# A nanobody against endostatin, one side chain at a time

A surface that mixes acidic and basic side chains with nonpolar patches and exposed backbone poses an awkward chemical problem. A binder has to cover the nonpolar parts while finding partners for the polar groups it takes out of water. Here that surface belonged to a collagenase NC10/endostatin domain-containing protein from Euteleostomi, and the binder was a nanobody.

Target sequence: GLKGEKGEPGGGYYDPRYGGGAGSPGRPGPQLHLIALNSPQKGGMRGISGADFLCFSQAQAIGMKGTFRAFLSSKLEDLNSIVYSSNRENVPIVNLKDEVLFDNWNRIFSDSRMRDNVSIYSFDGKDVLQDDTWPEKMMWHGSTSRGQRDVDNYCEAWRVGDRALTGMASPLHSRSLLQQSSSSCSSSYVVLCVENSYISDGRQR

Starting nanobody: QLQLVESGGGLVQAGGSMRLSCAASRNIQYLEMGWHRQAPGKQRELVAKIIIRFIKYADSVKGRFTISRDNTKNTVYLQMNSLKVEDTAVYYCAARRLNLRDYYWGQGTQVTVSS

Modelled complex:
């Protein structure tokens, strides 16, 4: 027949590029997780330190080790620089289910779109594109399309949730994380968190 | 250290059913838990996994196998229905912290499906 042999080719085993290759059965390859905070946030997040603490605490609550950074530009750091430079081109960006969203970090800040048929999930497992927790279906980033800080559009470095100030945001359904939509800082939008480096066995990078 | 003990394997006729269990020595609530299998001469392959509320199956077992877990008993299950000779393998329980690479593995349980 068309598939006359037992054992489906290509199904059900690890890709060696992502771990589980010869000599290391079953472990995933290098990857960086991109995961949403469990609730929407206004622009007043108590600065980048407050946003980063939310990312850290929610990751810790589900047993994820390492450092998660808020996917935001801040006063002293461009969004495109929050992942360690050694991990910007060599590992995929994945969601909570380990599904690839982008081929690597740098692709987020080019013309690339998130892969079709995958979504972004919060740390508590909700699909941000479908769940009513985020009715606006918008995400904060405070950045240019290339991921550099936009100092006139980052809610005073995320310290202010006032309707008189603006932050740069992106509609989630565009499947591009860096679309340019200026929004009032009183809006409650998705905030994403990303691992700042790939964690290897017994060592942090 | 987390220890995983599989049970429930054995011999079954094609078309039959079998349920595997994996008892963990501590809390599994926030771990990726899963079943992998290895047929003679082949690489170990994912069968099913559960992460928080998400479940993934290998294409070859969708509709026939069901993974579930009971966090109060620290136990994960694999219900295998409509078994085929191709399902013959050693089945391993696996656990992983969600953003770390290393799996904890059980010793495996043999499943043999006769025609």
């Amino acid at each position: 027949g068309l598939k006359g042999e037992k054992g489906e080719p290509g199904g059900g085993y690890y890709d060696p590029r992502y771990g589980g290759g010869a000599g290391s059965p079953g472990r995933p390859g290098p990857q960086l997780h991109l995961i949403a905070l469990n609730s929407p946030q206004k622009g007043g997040m108590r600065g980048i330190s407050g946003a980063d603490f939310l990312c850290f605490s929610q990751a810790q609550a589900i047993g994820m080790k390492g450092t998660f950074r808020a996917f935001l530009s801040s006063k002293l750091e461009d969004l495109n620089s929050i992942v360690y430079s050694s991990n910007r081109e060599n590992v995929p960006i994945v969601n909570l289910k380990d599904e690839v969203l982008f081929d690597n970090w740098n692709r987020i800040f080019s013309d690339s779109r998130m892969r079709d048929n995958v979504s972004i999930y919060s740390f508590d497992g909700k699909d941000v594109l479908q769940d009513d927790t985020w009715p606006e279906k918008m995400m904060w980033h405070g950045s240019t399309s290339r991921g550099q800080r936009d100092v006139d559009n980052y809610c005073e470095a995320w310290r202010v949730g006032d309707r008189a100030l603006t932050g740069m945001a992106s509609p989630l359904h565009s499947r591009s994380l860096l679309q340019q939509s200026s929004s009032s800082c009183s809006s409650s939008y998705v905030v994403l968190c990303v691992e700042n480096s790939y964690i290897s066995d017994g060592r942090q990078r | 250290q987390l220890q995983l003990v599989e049970s429930g394997g054995g011999l079954v006729q094609a078309g039959g059913s079998m349920r595997l269990s994996c008892a963990a020595s501590r809390n599994i609530q926030y771990l990726e838990m899963g079943w992998h299998r290895q047929a003679p001469g082949k690489q170990r392959e994912l069968v099913a996994k559960i992460i928080i509320r998400f479940i993934k199956y290998a294409d070859s077992v969708k509709g026939r196998f069901t993974i579930s877990r009971d966090n109060t008993k620290n136990t994960v299950y694999l219900q295998m229905n409509s078994l085929k000779v191709e399902d013959t393998a050693v089945y391993y329980c696996a656990a992983r912290r969600l953003n770390l690479r290393d799996y904890y593995w059980g010793q495996g349980t043999q499943v043999t499906v006769s025609s």

All structures and outcomes were computed rather than measured, with each effect judged by a score for the predicted interface. Residues are numbered sequentially along each chain, without an antibody numbering scheme. Each round made one substitution in the best design so far, and only a superior variant was carried forward.

## CDR3 around target M64 and R27

In round 1, L98V left the score about level with that of the starting design. Binder L98 had packed against target M64, and valine kept that contact in a shifted pose. The methionine apparently accepted either aliphatic partner, and leucine stayed.

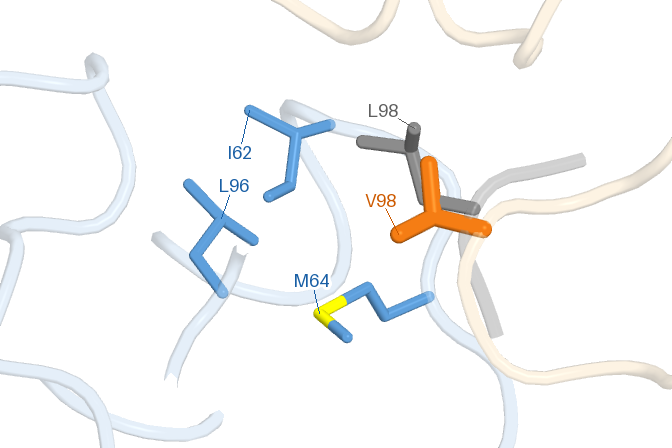
L98V near target I62, M64 and L96, with the old side chain in gray, the new one in orange and target residues in blue. Dashes in these pictures mark polar contacts in a single prediction; the text counts only contacts that most of the models share.

Round 2 tried L98Y, which was far inferior by the score. The nanobody could no longer be placed with confidence, so no new contacts could be read. Since valine had been tolerated, the space beside target M64 was probably unsuited to a large ring with a polar tip.

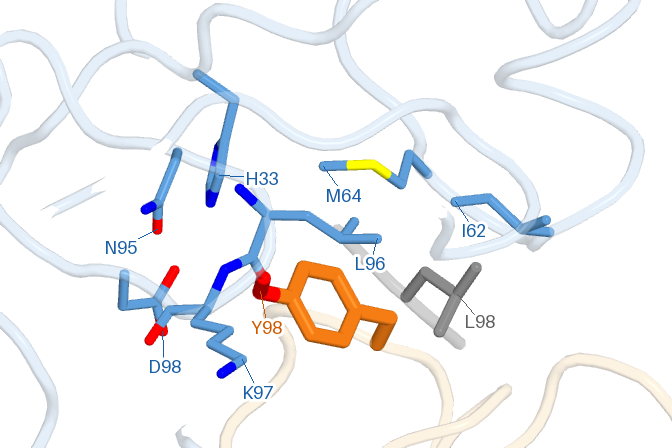
L98Y with target H33, I62, M64 and L96.

R101G, in round 3, was inferior to the starting design. Despite their like charges, binder R101 had lain against target R27, and it had both packed against and hydrogen-bonded to target Y198. The glycine variant had no reliable pose. Losing those contacts, and perhaps loosening the loop, seemed to outweigh any relief from repulsion.

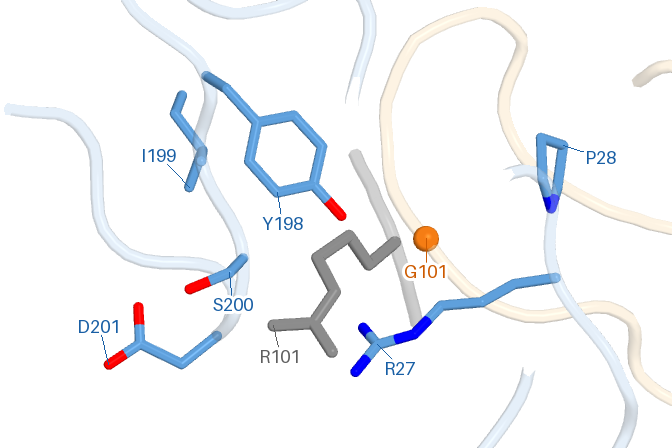
R101G beside target R27, P28, Y198 and D201.

Round 4 made N99V, and the score rated it far inferior. Binder N99 had rested against target M64 and K65, forming hydrogen bonds to the K65 backbone and to E195. A valine side chain can form neither bond, a likely reason why no convincing pose emerged.

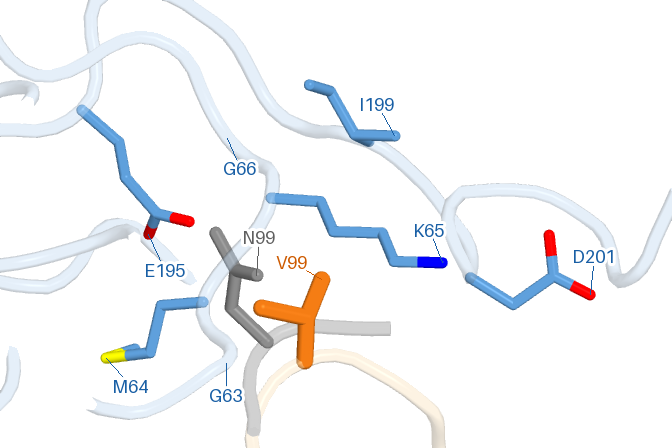
N99V among target M64, K65 and E195.

## CDR2 and the target's L96–K97 loop

In round 5, I51T proved far inferior by the score. Binder I51 had only grazed target L96, and the threonine variant's placement was uncertain, so the contacts did not explain so large a loss. The isoleucine may have helped hold CDR2 in shape.

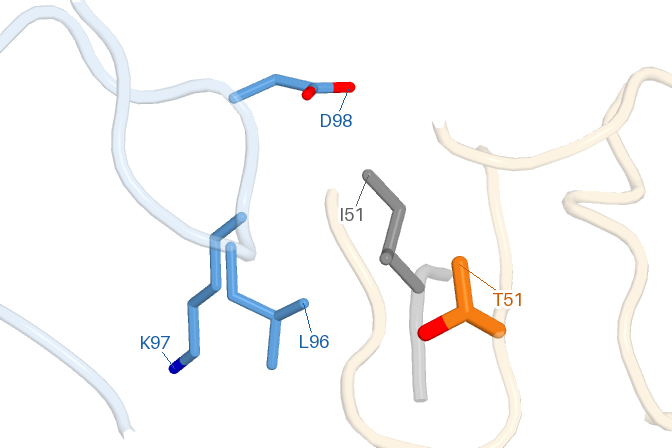
I51T next to target L96, K97 and D98.

F54E, in round 6, also gave a far inferior design. The ring of binder F54 had packed against target L96, K97, Y121 and G125, whereas glutamate yielded no dependable pose. That patch offered hydrocarbon and backbone surface, where a carboxylate would probably shed water at a cost that even the nearby lysine could not repay.

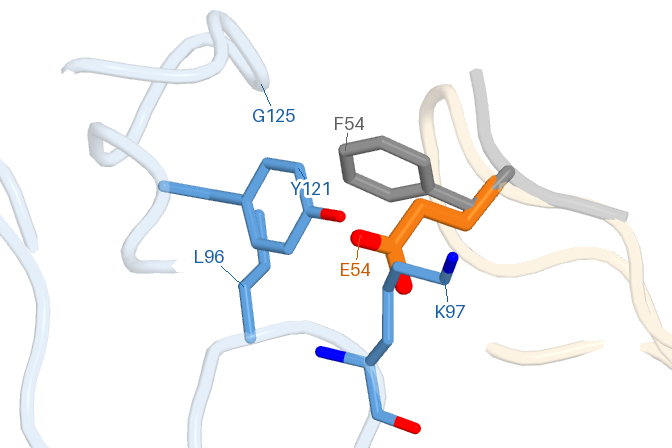
F54E laid onto the earlier design's pose, with target L96, K97, Y121 and G125.

## CDR1 opposite target D98

Round 7 introduced E32Y, which was far superior by the score and became the best design so far. Binder E32 had put a negative charge close to target D98. The tyrosine made no consistent target contact, so the gain plausibly came from removing that repulsion, although an effect of the ring within the nanobody could not be excluded. The pose also shifted: binder R53 gained a hydrogen bond to the backbone of target G125, while binder F54 lost its packing against target L96.

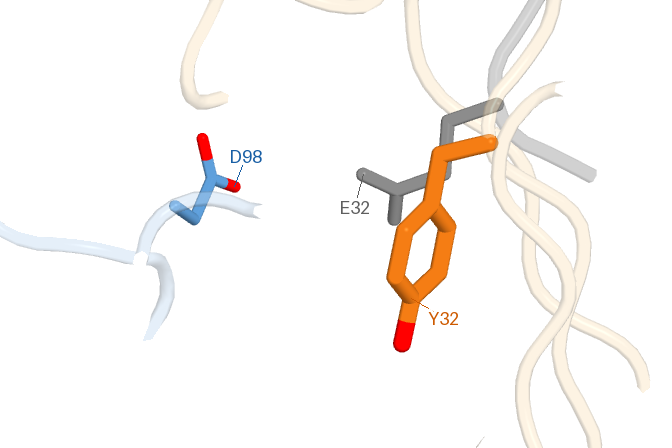
E32Y and target D98.

## CDR3 between target K65, D98 and R27

Round 8 repeated L98Y with Y32 in place, and the result was far inferior to the best design so far. Leucine had still packed against target M64, and tyrosine again left the pose unresolved. The change in CDR1 had apparently made this spot no more hospitable to a ring.

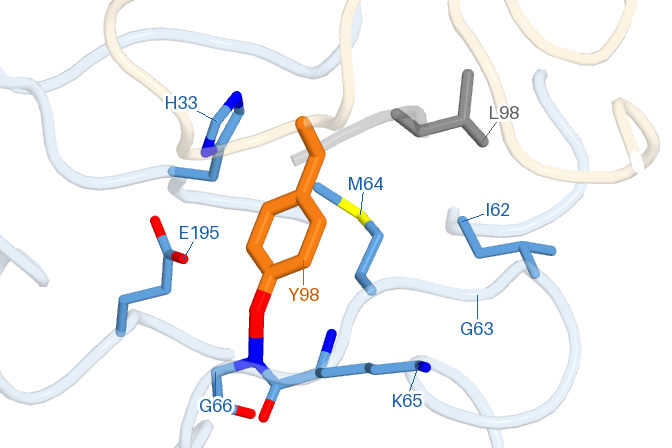
L98Y with target I62, M64, K65 and E195.

With R97Q, in round 9, the score was essentially unchanged. Binder R97 had hydrogen-bonded to the backbone of target G63 and packed against K65, a like charge. In a shifted pose, glutamine merely brushed target G63, K65 and R205. Lost contacts and relieved repulsion may have cancelled, and arginine remained.

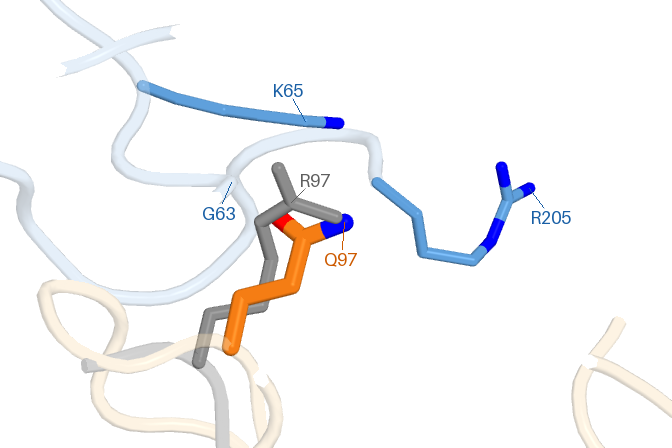
R97Q near target G63, K65 and R205.

Round 10 tested R96S, a far inferior variant by the score. Binder R96 had lain against target P28 and formed a salt bridge with D98. Serine, short and neutral, held no lasting contact, and the nanobody adopted a different pose. Together with round 7, this suggested that target D98 favored positive over negative charge nearby.

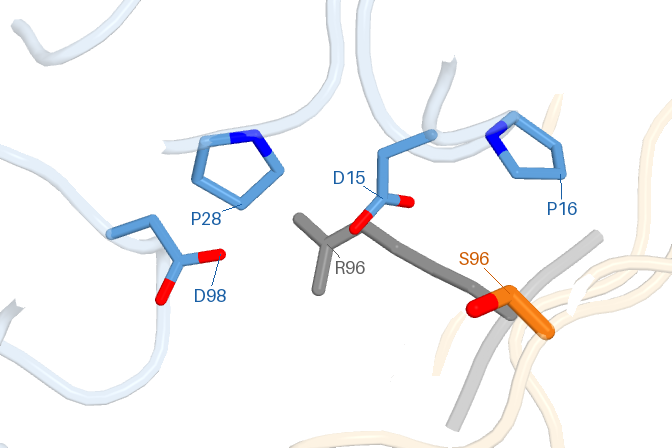
R96S with target D15, P16, P28 and D98.

R96F, in round 11, was likewise far inferior. A phenyl ring could in principle cover target P28, but it could not pair with D98, and no trustworthy pose was found. With both a small and a bulky neutral residue faring badly, the arginine's charge and reach looked important.

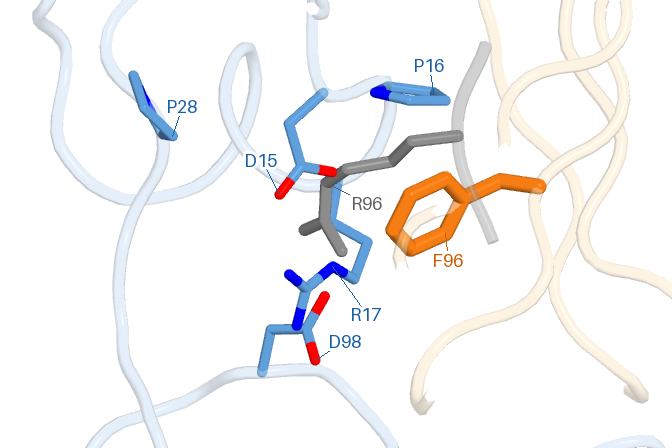
R96F with target D15, R17, P28 and D98.

In round 12, D102E scored on a par with the best design so far and was not kept. Binder D102 had formed a salt bridge with target R27 while sitting near the acidic D201. As the pose shifted, the longer glutamate kept the bridge, added packing against R27 and no longer lay close to D201. These changes looked favorable, so the contacts did not account for the flat result.

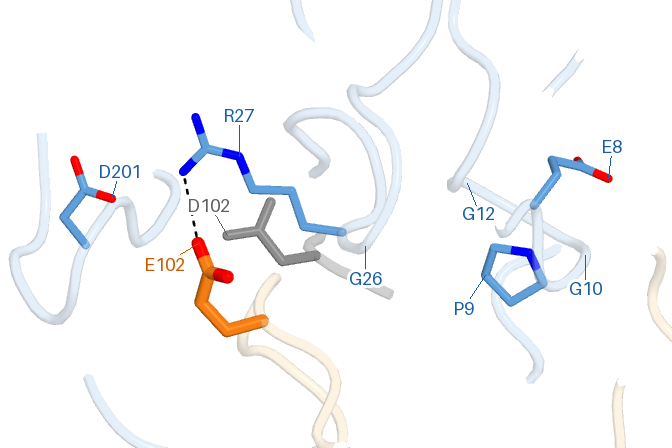
D102E near target G26, R27 and D201.

Round 13 made R97I, which was superior by the score and was carried forward alongside Y32. In a shifted pose, isoleucine gave up the arginine's hydrogen bond to target G63 but still packed against K65, now without a like charge. A lysine's hydrocarbon stem is a reasonable partner for an aliphatic side chain. Glutamine had also removed the charge without benefit, so the advantage probably lay in removing it while preserving the packing.

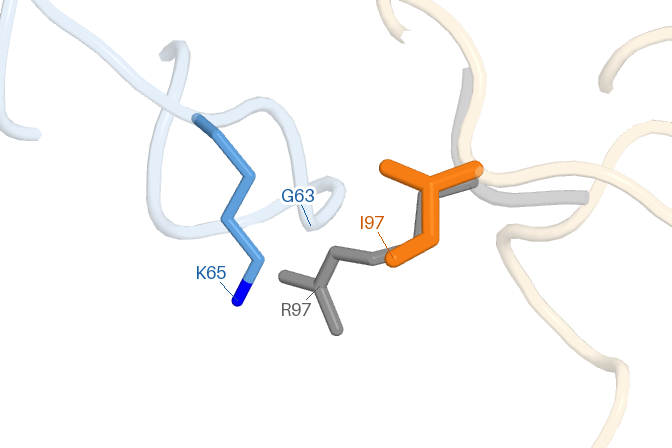
R97I beside target G63 and K65.

D102E, retried with I97 in round 14, again made no appreciable difference to the score. The pose moved, and packing against target D201 gave way to packing against R27. Both the salt bridge to R27 and the unfavorable proximity to D201 persisted, so the exchange seemed an even one. Aspartate stayed.

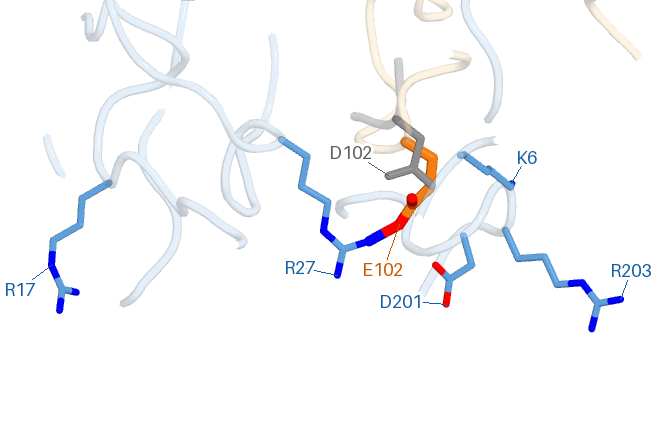
D102E with target R17, R27, D201 and R203.

## CDR2 against target K97 and Y121

Round 15 tried F54T, which came out far inferior by the score. Threonine touched the same target residues as the phenylalanine had: K97, Y121 and G125. The pose shifted, with binder N99 gaining packing against target K65 and binder R44 losing it against target P25. The contact partners alone did not explain the loss, but threonine covers much less surface than a ring. Taken with F54E, this pointed to a need for a broad nonpolar face.

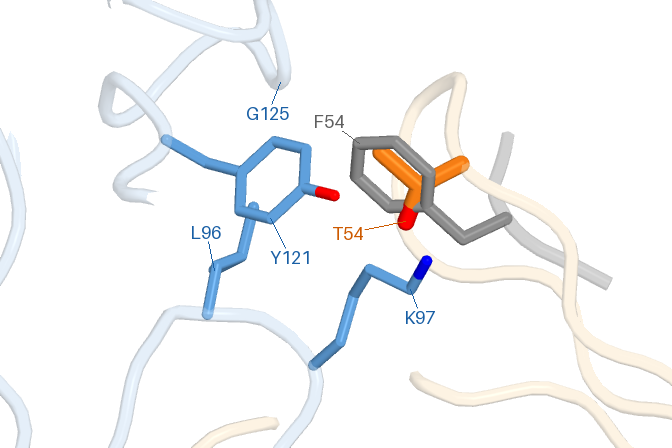
F54T among target L96, K97, Y121 and G125.

In round 16, I51P was far inferior as well. Binder I51 by then packed against target K97, and the proline variant could not be positioned reliably. Proline restricts the backbone and removes an amide hydrogen, so, like threonine before it, it may have disturbed the support for CDR2.

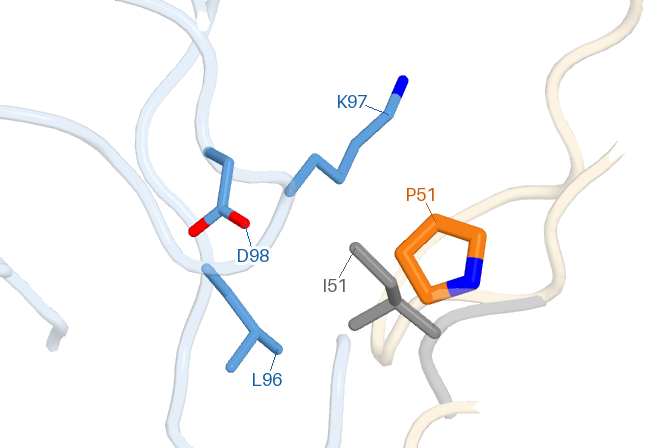
I51P laid onto the earlier design's pose, with target L96, K97 and D98.

## CDR3 beside target R27 and D201

D102Q, in round 17, was about equal to the best design so far and was not adopted. The pose shifted and glutamine made no persistent contact, giving up the aspartate's salt bridge to target R27 along with its packing and like-charge encounter with D201. Attraction and repulsion may have roughly balanced here, which would also fit the indifference to glutamate.

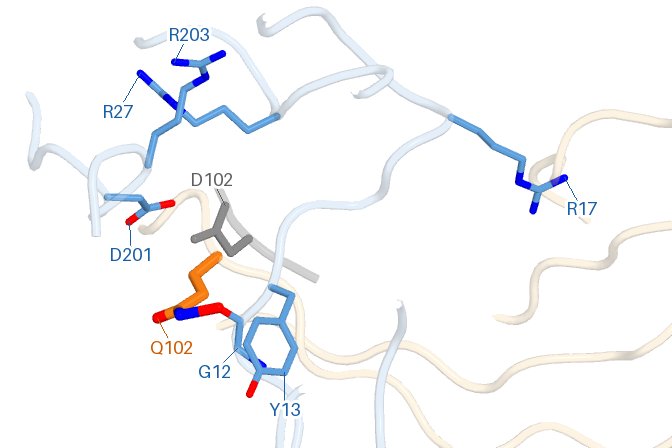
D102Q near target R17, R27, D201 and R203.

## The interface as a whole

The best design overall carried E32Y and R97I. It was far superior to the start by the score, and its interface was predicted with moderate confidence.

Final nanobody: QLQLVESGGGLVQAGGSMRLSCAASRNIQYLYMGWHRQAPGKQRELVAKIIIRFIKYADSVKGRFTISRDNTKNTVYLQMNSLKVEDTAVYYCAARILNLRDYYWGQGTQVTVSS

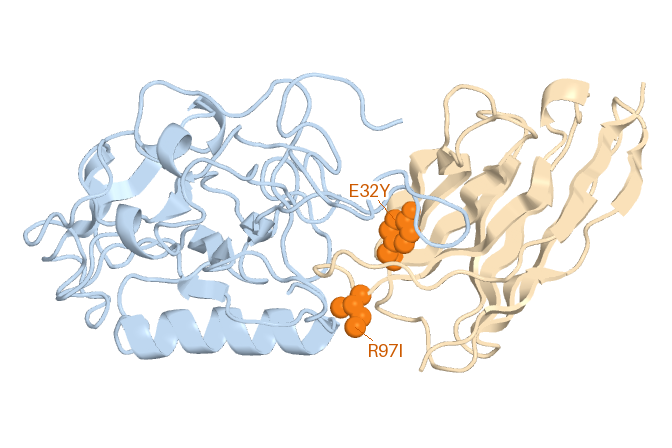
The final complex, with the target in pale blue, the binder in pale orange and the side chains from E32Y and R97I as orange spheres.

The predictions favored a binder anchored through CDR2 and CDR3. In CDR2, they preferred an aromatic ring at 54 against target K97, Y121 and G125, with isoleucine at 51. In CDR3, they favored arginine at 96 to pair with target D98, asparagine at 99 to hydrogen-bond to target K65 and E195, and arginine over glycine at 101. Aliphatic side chains suited binder positions 97 and 98, facing target K65 and M64, while position 102 accepted aspartate, glutamate or glutamine.

The predictions argued against an acid at binder position 32, tyrosine at 98, threonine or proline at 51, and a small or charged residue at 54. Removing a like charge paid off in the models where little packing was sacrificed, as at 32 opposite target D98 and at 97 opposite target K65.